Single-residue variants of a nanobody modelled against an Actinomycetes type II toxin-antitoxin system RelE/ParE family toxin

Target toxin: MTLNVRYHPEALAELRAGVAWYEDRGAGLGDRFEGAVDEVIDTVLEWPELGAIWPGWDSIPVVRSRRVAGFPYRLVYLVQPAELVVLALAHDKRLPGYWRERAGA

Starting nanobody (VHH): QVQLVESGGGVVQPGRSLRLSCAASGFTISLKSVGWYRQAPGKQRELVASIRSHTERINYADSVKGRFTISRDNSKNTMYLQMNSLKPEDTAVYYCATFTYKSSSGSHYYHWGQGTQVTVSS

Here is the predicted structure of the unmutated complex.
């Protein structure tokens, strides 16, 4: 596999905040959250088109999402020739599409 | 087949340094979460340091922060643990490992090396 994973800075901040929040709720729960994020990234690296195209997205590259199993988050991503770009770790309660300007790079 | 081979262990005096190496074969080390673990006699195996596969986030046990450094050289498919300011409490068998979280079980699964002994004594 040759794609590098790159996080938009705000997506990385969301990951770190989620890990910290879950770890505060229970020892080891932050580690499980981070592991679940790794799991979905592994899956989309192998099968990039498994994530549903974001509703109404009509630009290239297409933006896709996939649920983080066991947590109320979605991995929002797009694929470029050499990298998978994580645009957001989007909590289900955030406004849908709040990350849209991150895809303008 | 996945293999992890540790080297660099030994007997050293307190305050000295050692560098452990973990040569990986059968997989690409940059694609897996990897770490160093240790087990002292009569104690449970514990995390020393780890690198997550996709964020490359590095975690250290509190007892080693500031003294130990985990790293990897992807061109050599090798992970390292630089251990500075060694203390008798660091005496243990050190294992390198890969680990994967599986949401279906809610657990991490490990593949372990054979281990290398580190003994810190005067």
């Amino acid at each position: 596999m040759t794609l590098n994973v790159r996080y938009h800075p705000e997506a990385l901040a969301e990951l770190r905040a989620g890990v910290a929040w879950y770890e505060d709720r229970g020892a080891g729960l932050g580690d499980r959250f981070e592991g679940a994020v790794d799991e979905v990234i592994d899956t989309v690296l192998e099968w990039p088109e498994l994530g549903a195209i974001w509703p109404g997205w009509d630009s290239i590259p297409v933006v896709r999402s996939r649920r983080v199993a066991g947590f109320p988050y979605r991995l929002v991503y797009l694929v470029q020739p050499a990298e998978l770009v994580v645009l957001a770790l989007a909590h289900d309660k955030r406004l849908p599409g709040y990350w849209r300007e991150r895809a303008g790079a | 087949q996945v293999q992890l081979v540790e080297s660099g262990g030994g007997v050293v005096q307190p305050g000295r340094s050692l560098r452990l190496s973990c040569a990986a074969s059968g997989f690409t080390i940059s694609l897996k979460s990897v770490g160093w673990y240790r087990q002292a006699p009569g104690k449970q195996r514990e995390l020393v340091a780890s690198i997550r596969s996709h964020t490359e986030r590095i975690n250290y046990a509190d007892s080693v922060k500031g003294r130990f450094t985990i790293s990897r050289d992807n061109s050599k498919n090798t992970m390292y643990l630089q251990m500075n300011s060694l203390k008798p409490e660091d005496t243990a068998v050190y294992y390198c490992a890969t680990f994967t979280y599986k949401s279906s079980s809610g657990s991490h699964y490990y593949h372990w090396g054979q281990g290398t002994q580190v003994t810190v004594s005067s």

The site centred on an acidic helical face of the target, comprising D31, E34, D38, E39 and D42, bordered by the more hydrophobic V5, Y7, L12, L15 and I41. The binder approached it mainly through CDR2 and CDR3. All structures and changes in binding described here were computed, and none was measured. Numbering is sequential along each chain and follows no antibody scheme. Each mutant carried one replacement in the binder and was compared with the baseline, the best design up to that point.

S53K replaced a CDR2 serine that hydrogen-bonded to target D38. Predicted affinity was much higher, and the mutant became the baseline. The lysine exchanged that bond for a salt bridge with target D42, suggesting that a long, positively charged side chain suited this end of the acidic face.

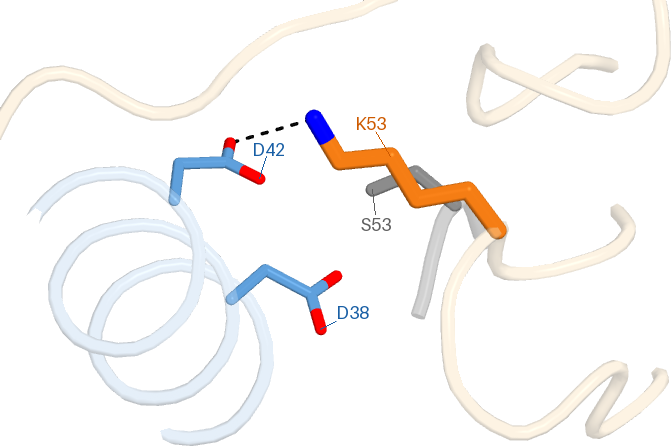
S53K beside target D38 and D42, with the old side chain in gray, the new one in orange and target residues in blue. The close-ups each come from a single predicted structure, whose polar contacts are dashed; the text counts only contacts that most of the models share.

In CDR3, H108Y changed a histidine that rested against target D31. The modelled interface improved, and the replacement was kept. The tyrosine preserved the packing and hydrogen-bonded to the D31 backbone, while binder R52 lost its own bond to that backbone. The longer reach of the phenol probably placed a donor favorably against the helix.

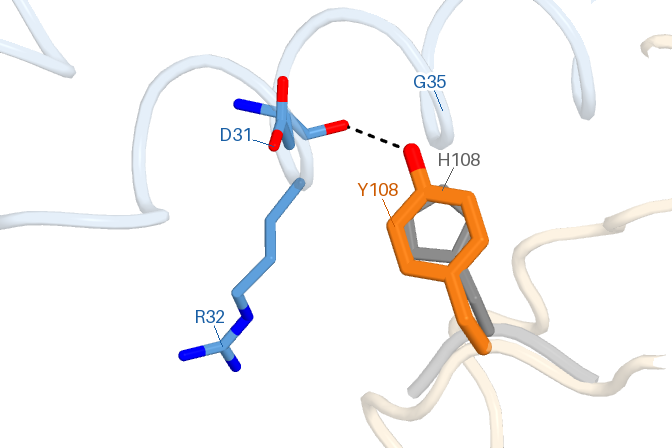
H108Y with target D31, R32 and G35.

T55S removed a methyl group from a CDR2 residue then lying against target Y7 and L12. This mutant outperformed the baseline in silico and was carried forward, together with S53K and H108Y. The serine retained only the Y7 contact. An unbranched residue may have fitted more easily, although the contacts alone did not explain the gain.

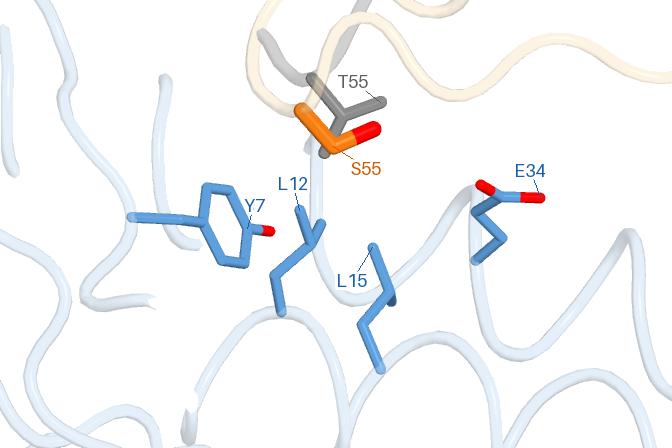
T55S near target Y7, L12, L15 and E34.

R52N altered a CDR2 arginine that lay along target E34 and formed salt bridges with E34 and D38. The predicted effect was strongly negative. Asparagine still touched E34 and hydrogen-bonded to target D31, but the salt bridges disappeared, as did a bond that binder Y108 now made to the target G35 backbone. A short neutral amide apparently could not substitute for charge pairing.

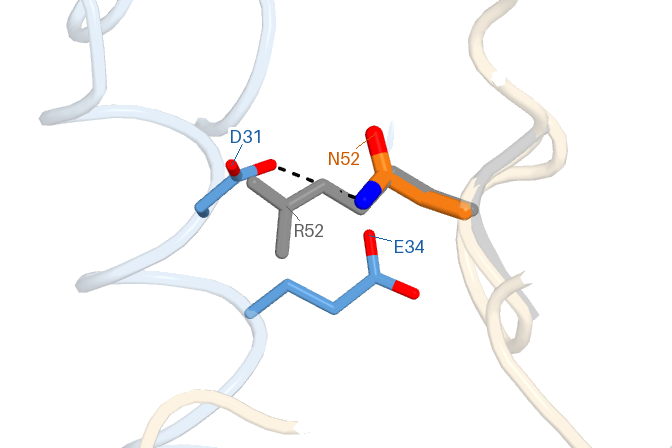
R52N with target D31 and E34, the old binder superimposed on the new pose.

R52K put a different cation in place of the arginine bridging target E34 and D38. By the model, this mutant was less likely to bind. Lysine maintained the packing and salt bridge at E34 but lost D38, suggesting that the broad guanidinium group was needed to span the acids.

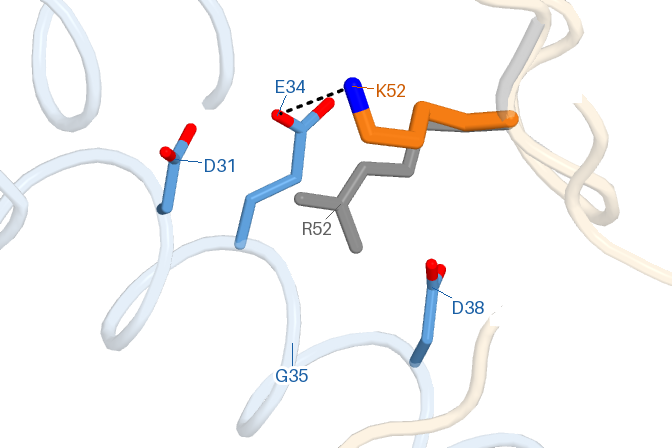
R52K among target D31, E34, G35 and D38.

The reverse exchange, K53R, was made at the lysine paired with target D42. Predicted affinity was lower, so lysine stayed. Arginine formed the same salt bridge, and the contacts left the preference unexplained.

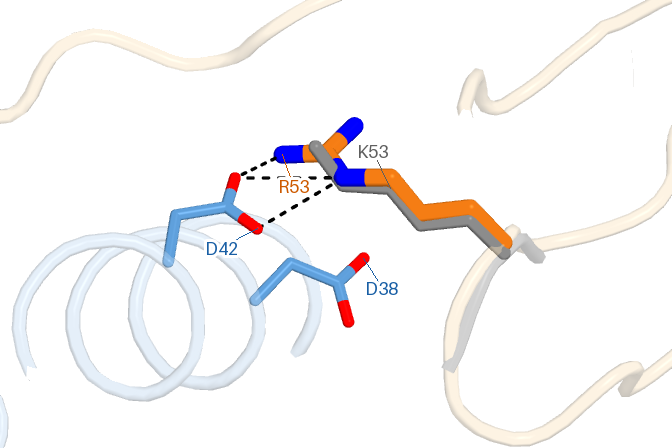
K53R beside target D38 and D42.

Y101T replaced a CDR3 ring that covered target R32, G35 and A36. The modelled interface deteriorated sharply. Threonine only grazed target G35 and E39, and binder Y108 lost its bond to the G35 backbone. Glycine and alanine leave a shallow patch on a helix, which the ring probably filled far better than a small side chain could.

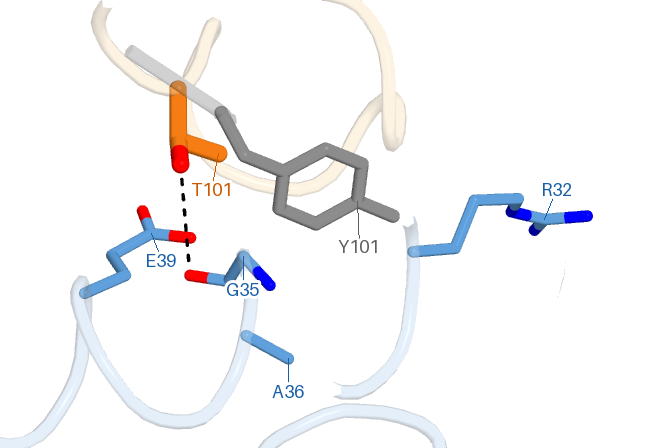
Y101T over target R32, G35, A36 and E39.

K102Q neutralized a CDR3 lysine in marginal contact with target E39. Predicted affinity was essentially unchanged, and the baseline was retained. Glutamine was similarly peripheral, implying that a charge merely near the acidic face contributed little.

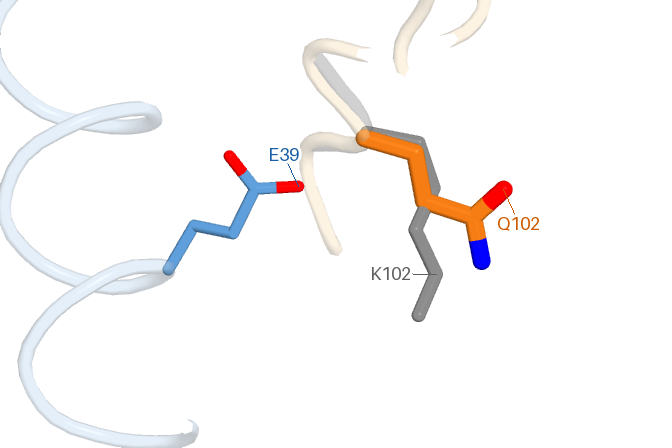
K102Q near target E39.

Y108W enlarged the ring that sat against target D31 and hydrogen-bonded to the backbone at D31 and G35. The mutant underperformed in silico. Tryptophan kept the packing without those bonds, although binder K53 gained contact with target D38. As with the earlier histidine, the likely shortcoming was the absence of a well-placed hydroxyl.

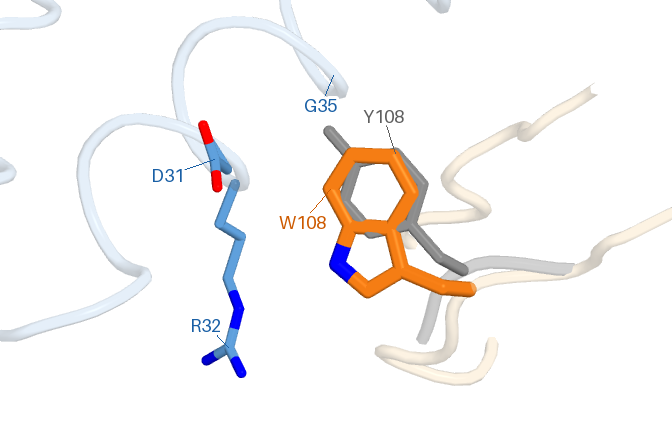
Y108W with target D31, R32 and G35.

R52E reversed the charge of the residue paired with target E34 and D38. The model rated this mutant far less likely to bind. It could not be placed reliably on the target, so no contacts were assigned. Repulsion between the new carboxylate and the acidic helix was a plausible cause.

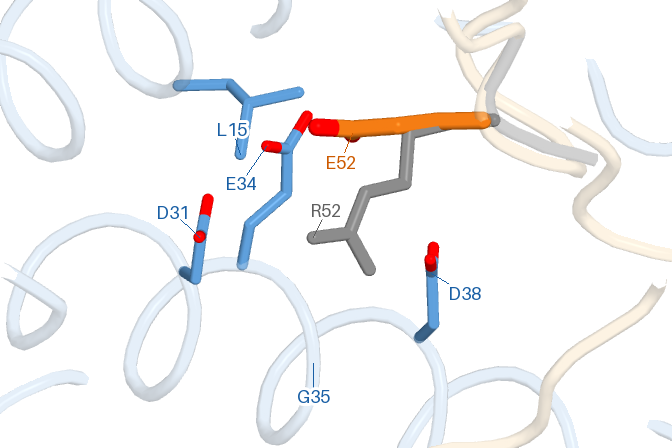
R52E superimposed on the earlier design's pose, with target L15, D31, E34, G35 and D38.

H54Y changed a CDR2 histidine that nestled against target V5, D38 and I41 and hydrogen-bonded to D42. The predicted effect was about neutral, and histidine was kept. Tyrosine preserved these interactions and added packing against target D42 and L45, which apparently brought no net benefit.

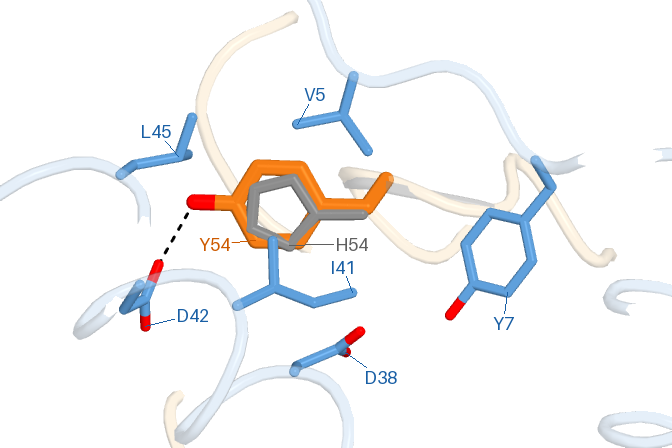
H54Y among target V5, D38, I41, D42 and L45.

H54F offered a nonpolar ring in place of the same histidine, the hydrogen-bonding partner of target D42. It performed about as well as the baseline in silico and was not adopted. Phenylalanine packed against the same residues as tyrosine with no hydrogen bond, suggesting that the bond was dispensable when a ring filled the space.

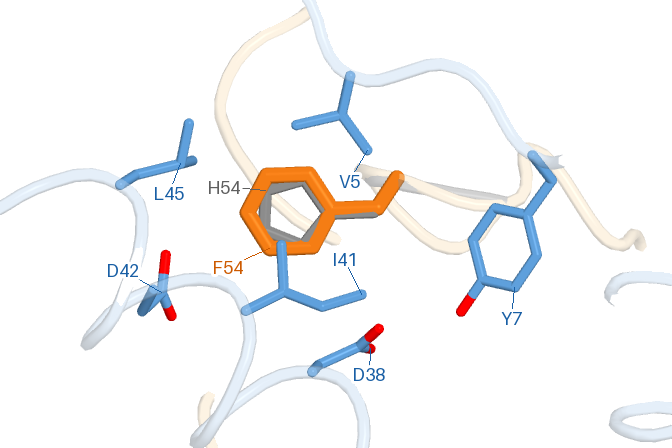
H54F among target V5, D38, I41, D42 and L45.

R52L placed a hydrophobic residue where arginine engaged target E34 and D38. Predicted affinity was much lower. Leucine lay against target D31 and E34, and the binder shifted. Its K53 gained a backbone hydrogen bond to E34 and packing and a salt bridge with D38, while its H54 lost target V5, I41 and D42. The arginine may therefore have helped position the whole loop.

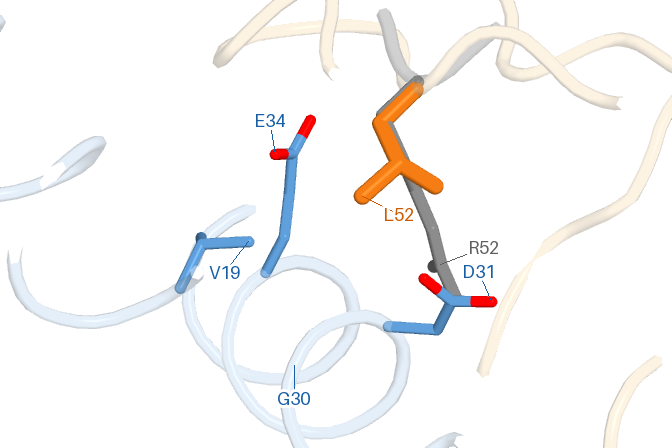
R52L with target V19, G30, D31 and E34, the old binder superimposed on the new pose.

H54L substituted an aliphatic side chain for the ring contacting target V5, D38, I41 and D42. The modelled interface deteriorated. Leucine still met V5, D38 and I41 but made no bond to D42. Since phenylalanine was tolerated without that bond, leucine probably lacked the flat, extended surface that could compensate.

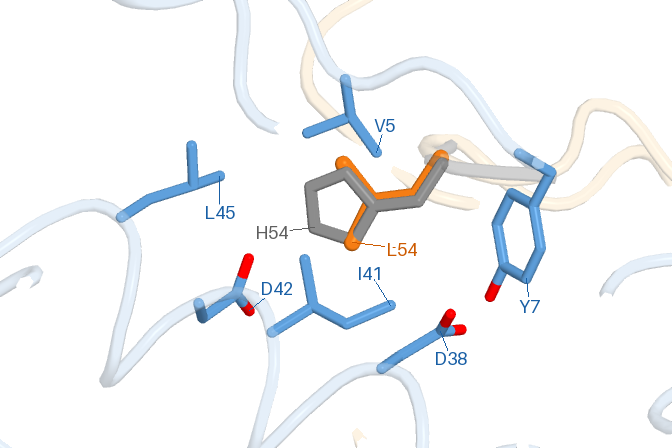
H54L near target V5, D38, I41 and D42.

S103R replaced a CDR3 serine that hydrogen-bonded to target E39 through its backbone and its hydroxyl. The predicted effect was negative. Arginine leaned on target E39 and A69, losing those bonds without forming a salt bridge. Close hydrogen-bond geometry seemed to matter more here than complementary charge.

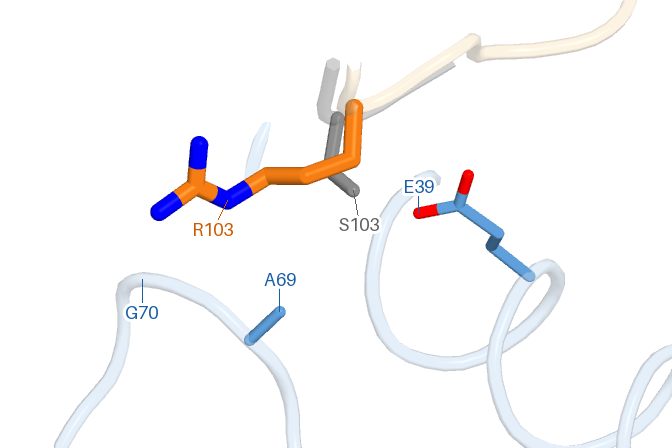
S103R beside target E39, A69 and G70.

R52I introduced a β-branched side chain at the position salt-bridged to target E34 and D38. This mutant underperformed in silico by a wide margin. Isoleucine made only glancing contact with target D31 and E34, presumably lacking both the reach and the charge to engage the acids.

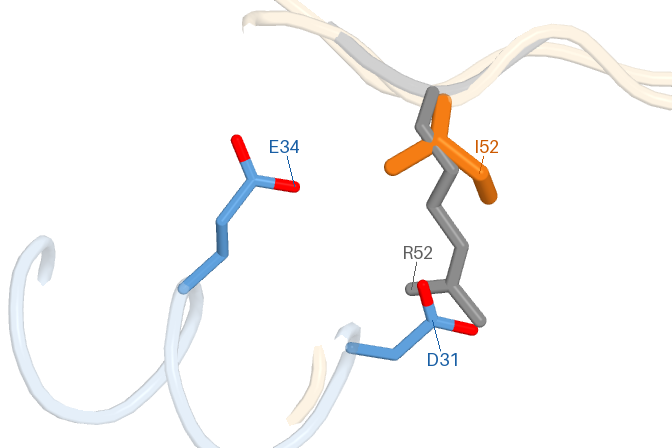
R52I with target D31 and E34, the old binder superimposed on the new pose.

R57Q neutralized another CDR2 arginine, which rested against target E34 and formed a salt bridge with it. By the model, binding became much less likely. Glutamine found no stable partner and the binder moved, suggesting that this ion pair also helped hold its orientation.

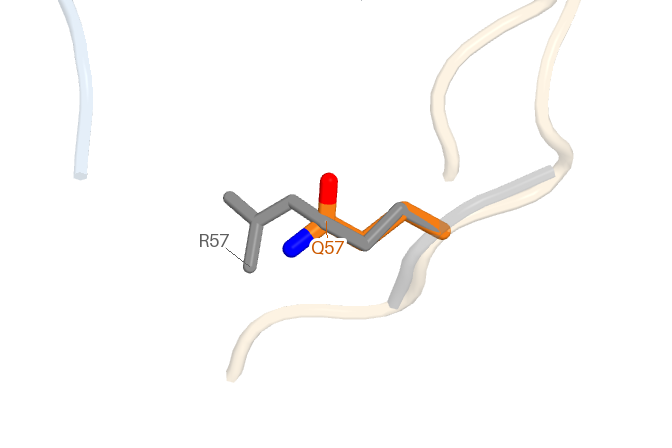
R57Q with the old binder superimposed on the new pose and no target residue near enough to draw.

S103Y put a bulky ring in place of the serine bonded to target E39. The predicted effect was strongly negative. Tyrosine kept the backbone bond and reached target R32, A36, A69 and F71, but the side-chain bond was lost. As with arginine, added packing apparently could not replace a small hydroxyl close to E39.

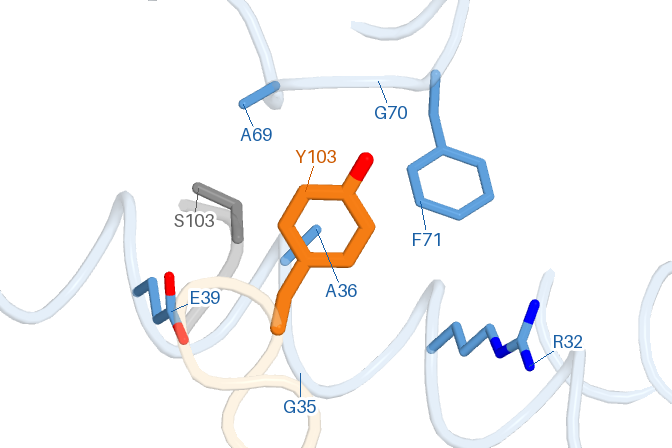
S103Y among target R32, A36, E39, A69 and F71.

H54R brought a positive charge to the position touching target V5, D38 and I41 and bonded to D42. Predicted affinity was far lower. Arginine retained V5 and I41, formed salt bridges with D38 and D42, and bonded to the D38 backbone, but its neighbours rearranged. Binder R52 lost its D38 salt bridge as K53 gained contact there, binder S55 traded target Y7 for a hydrogen bond to E34, and binder R57 moved its packing from target E34 to V19. The new cation may have competed for acids that were already paired.

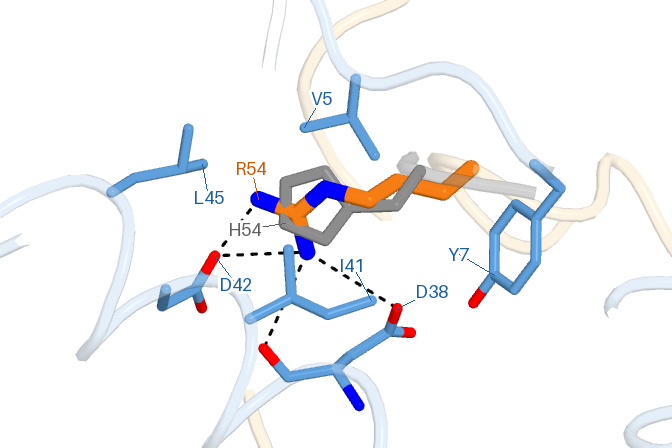
H54R among target V5, Y7, D38, I41 and D42.

The best design combined S53K, H108Y and T55S. Its interface was modelled with confidence, and its predicted affinity was much higher than that of the starting nanobody.

Final nanobody: QVQLVESGGGVVQPGRSLRLSCAASGFTISLKSVGWYRQAPGKQRELVASIRKHSERINYADSVKGRFTISRDNSKNTMYLQMNSLKPEDTAVYYCATFTYKSSSGSYYYHWGQGTQVTVSS

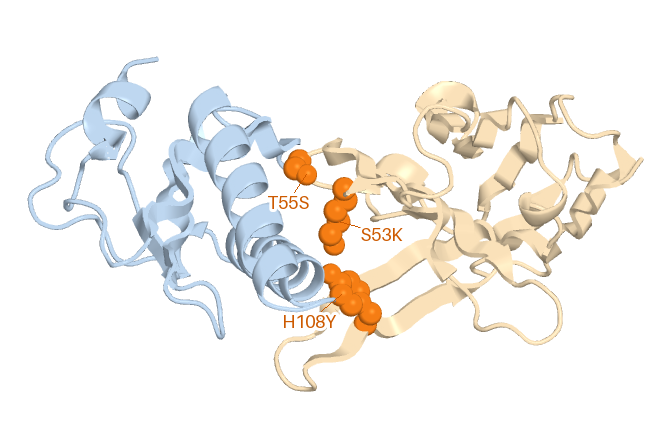
The whole final complex, with the target in pale blue, the binder in pale orange and side chains differing from the start as orange spheres.

Overall, the predictions favored a binder that met the acidic helix with particular CDR2 cations: arginine at 52 for target E34 and D38, arginine at 57 for E34, and lysine at 53 for D42. They also favored rings at binder positions 54, where histidine, tyrosine or phenylalanine served against target V5 and I41, and 101, where tyrosine covered target G35 and A36. Tyrosine at binder 108 supplied hydrogen bonds to the helix backbone, and serine was preferred at 55 beside target Y7 and at 103 beside target E39. Binder 102 accepted either lysine or glutamine. The predictions disfavored neutralizing 52 or 57, reversing the charge at 52, interchanging lysine and arginine at 52 or 53, removing the rings at 54 or 101, and enlarging 103 or the tyrosine at 108, even where a replacement added contacts or positive charge.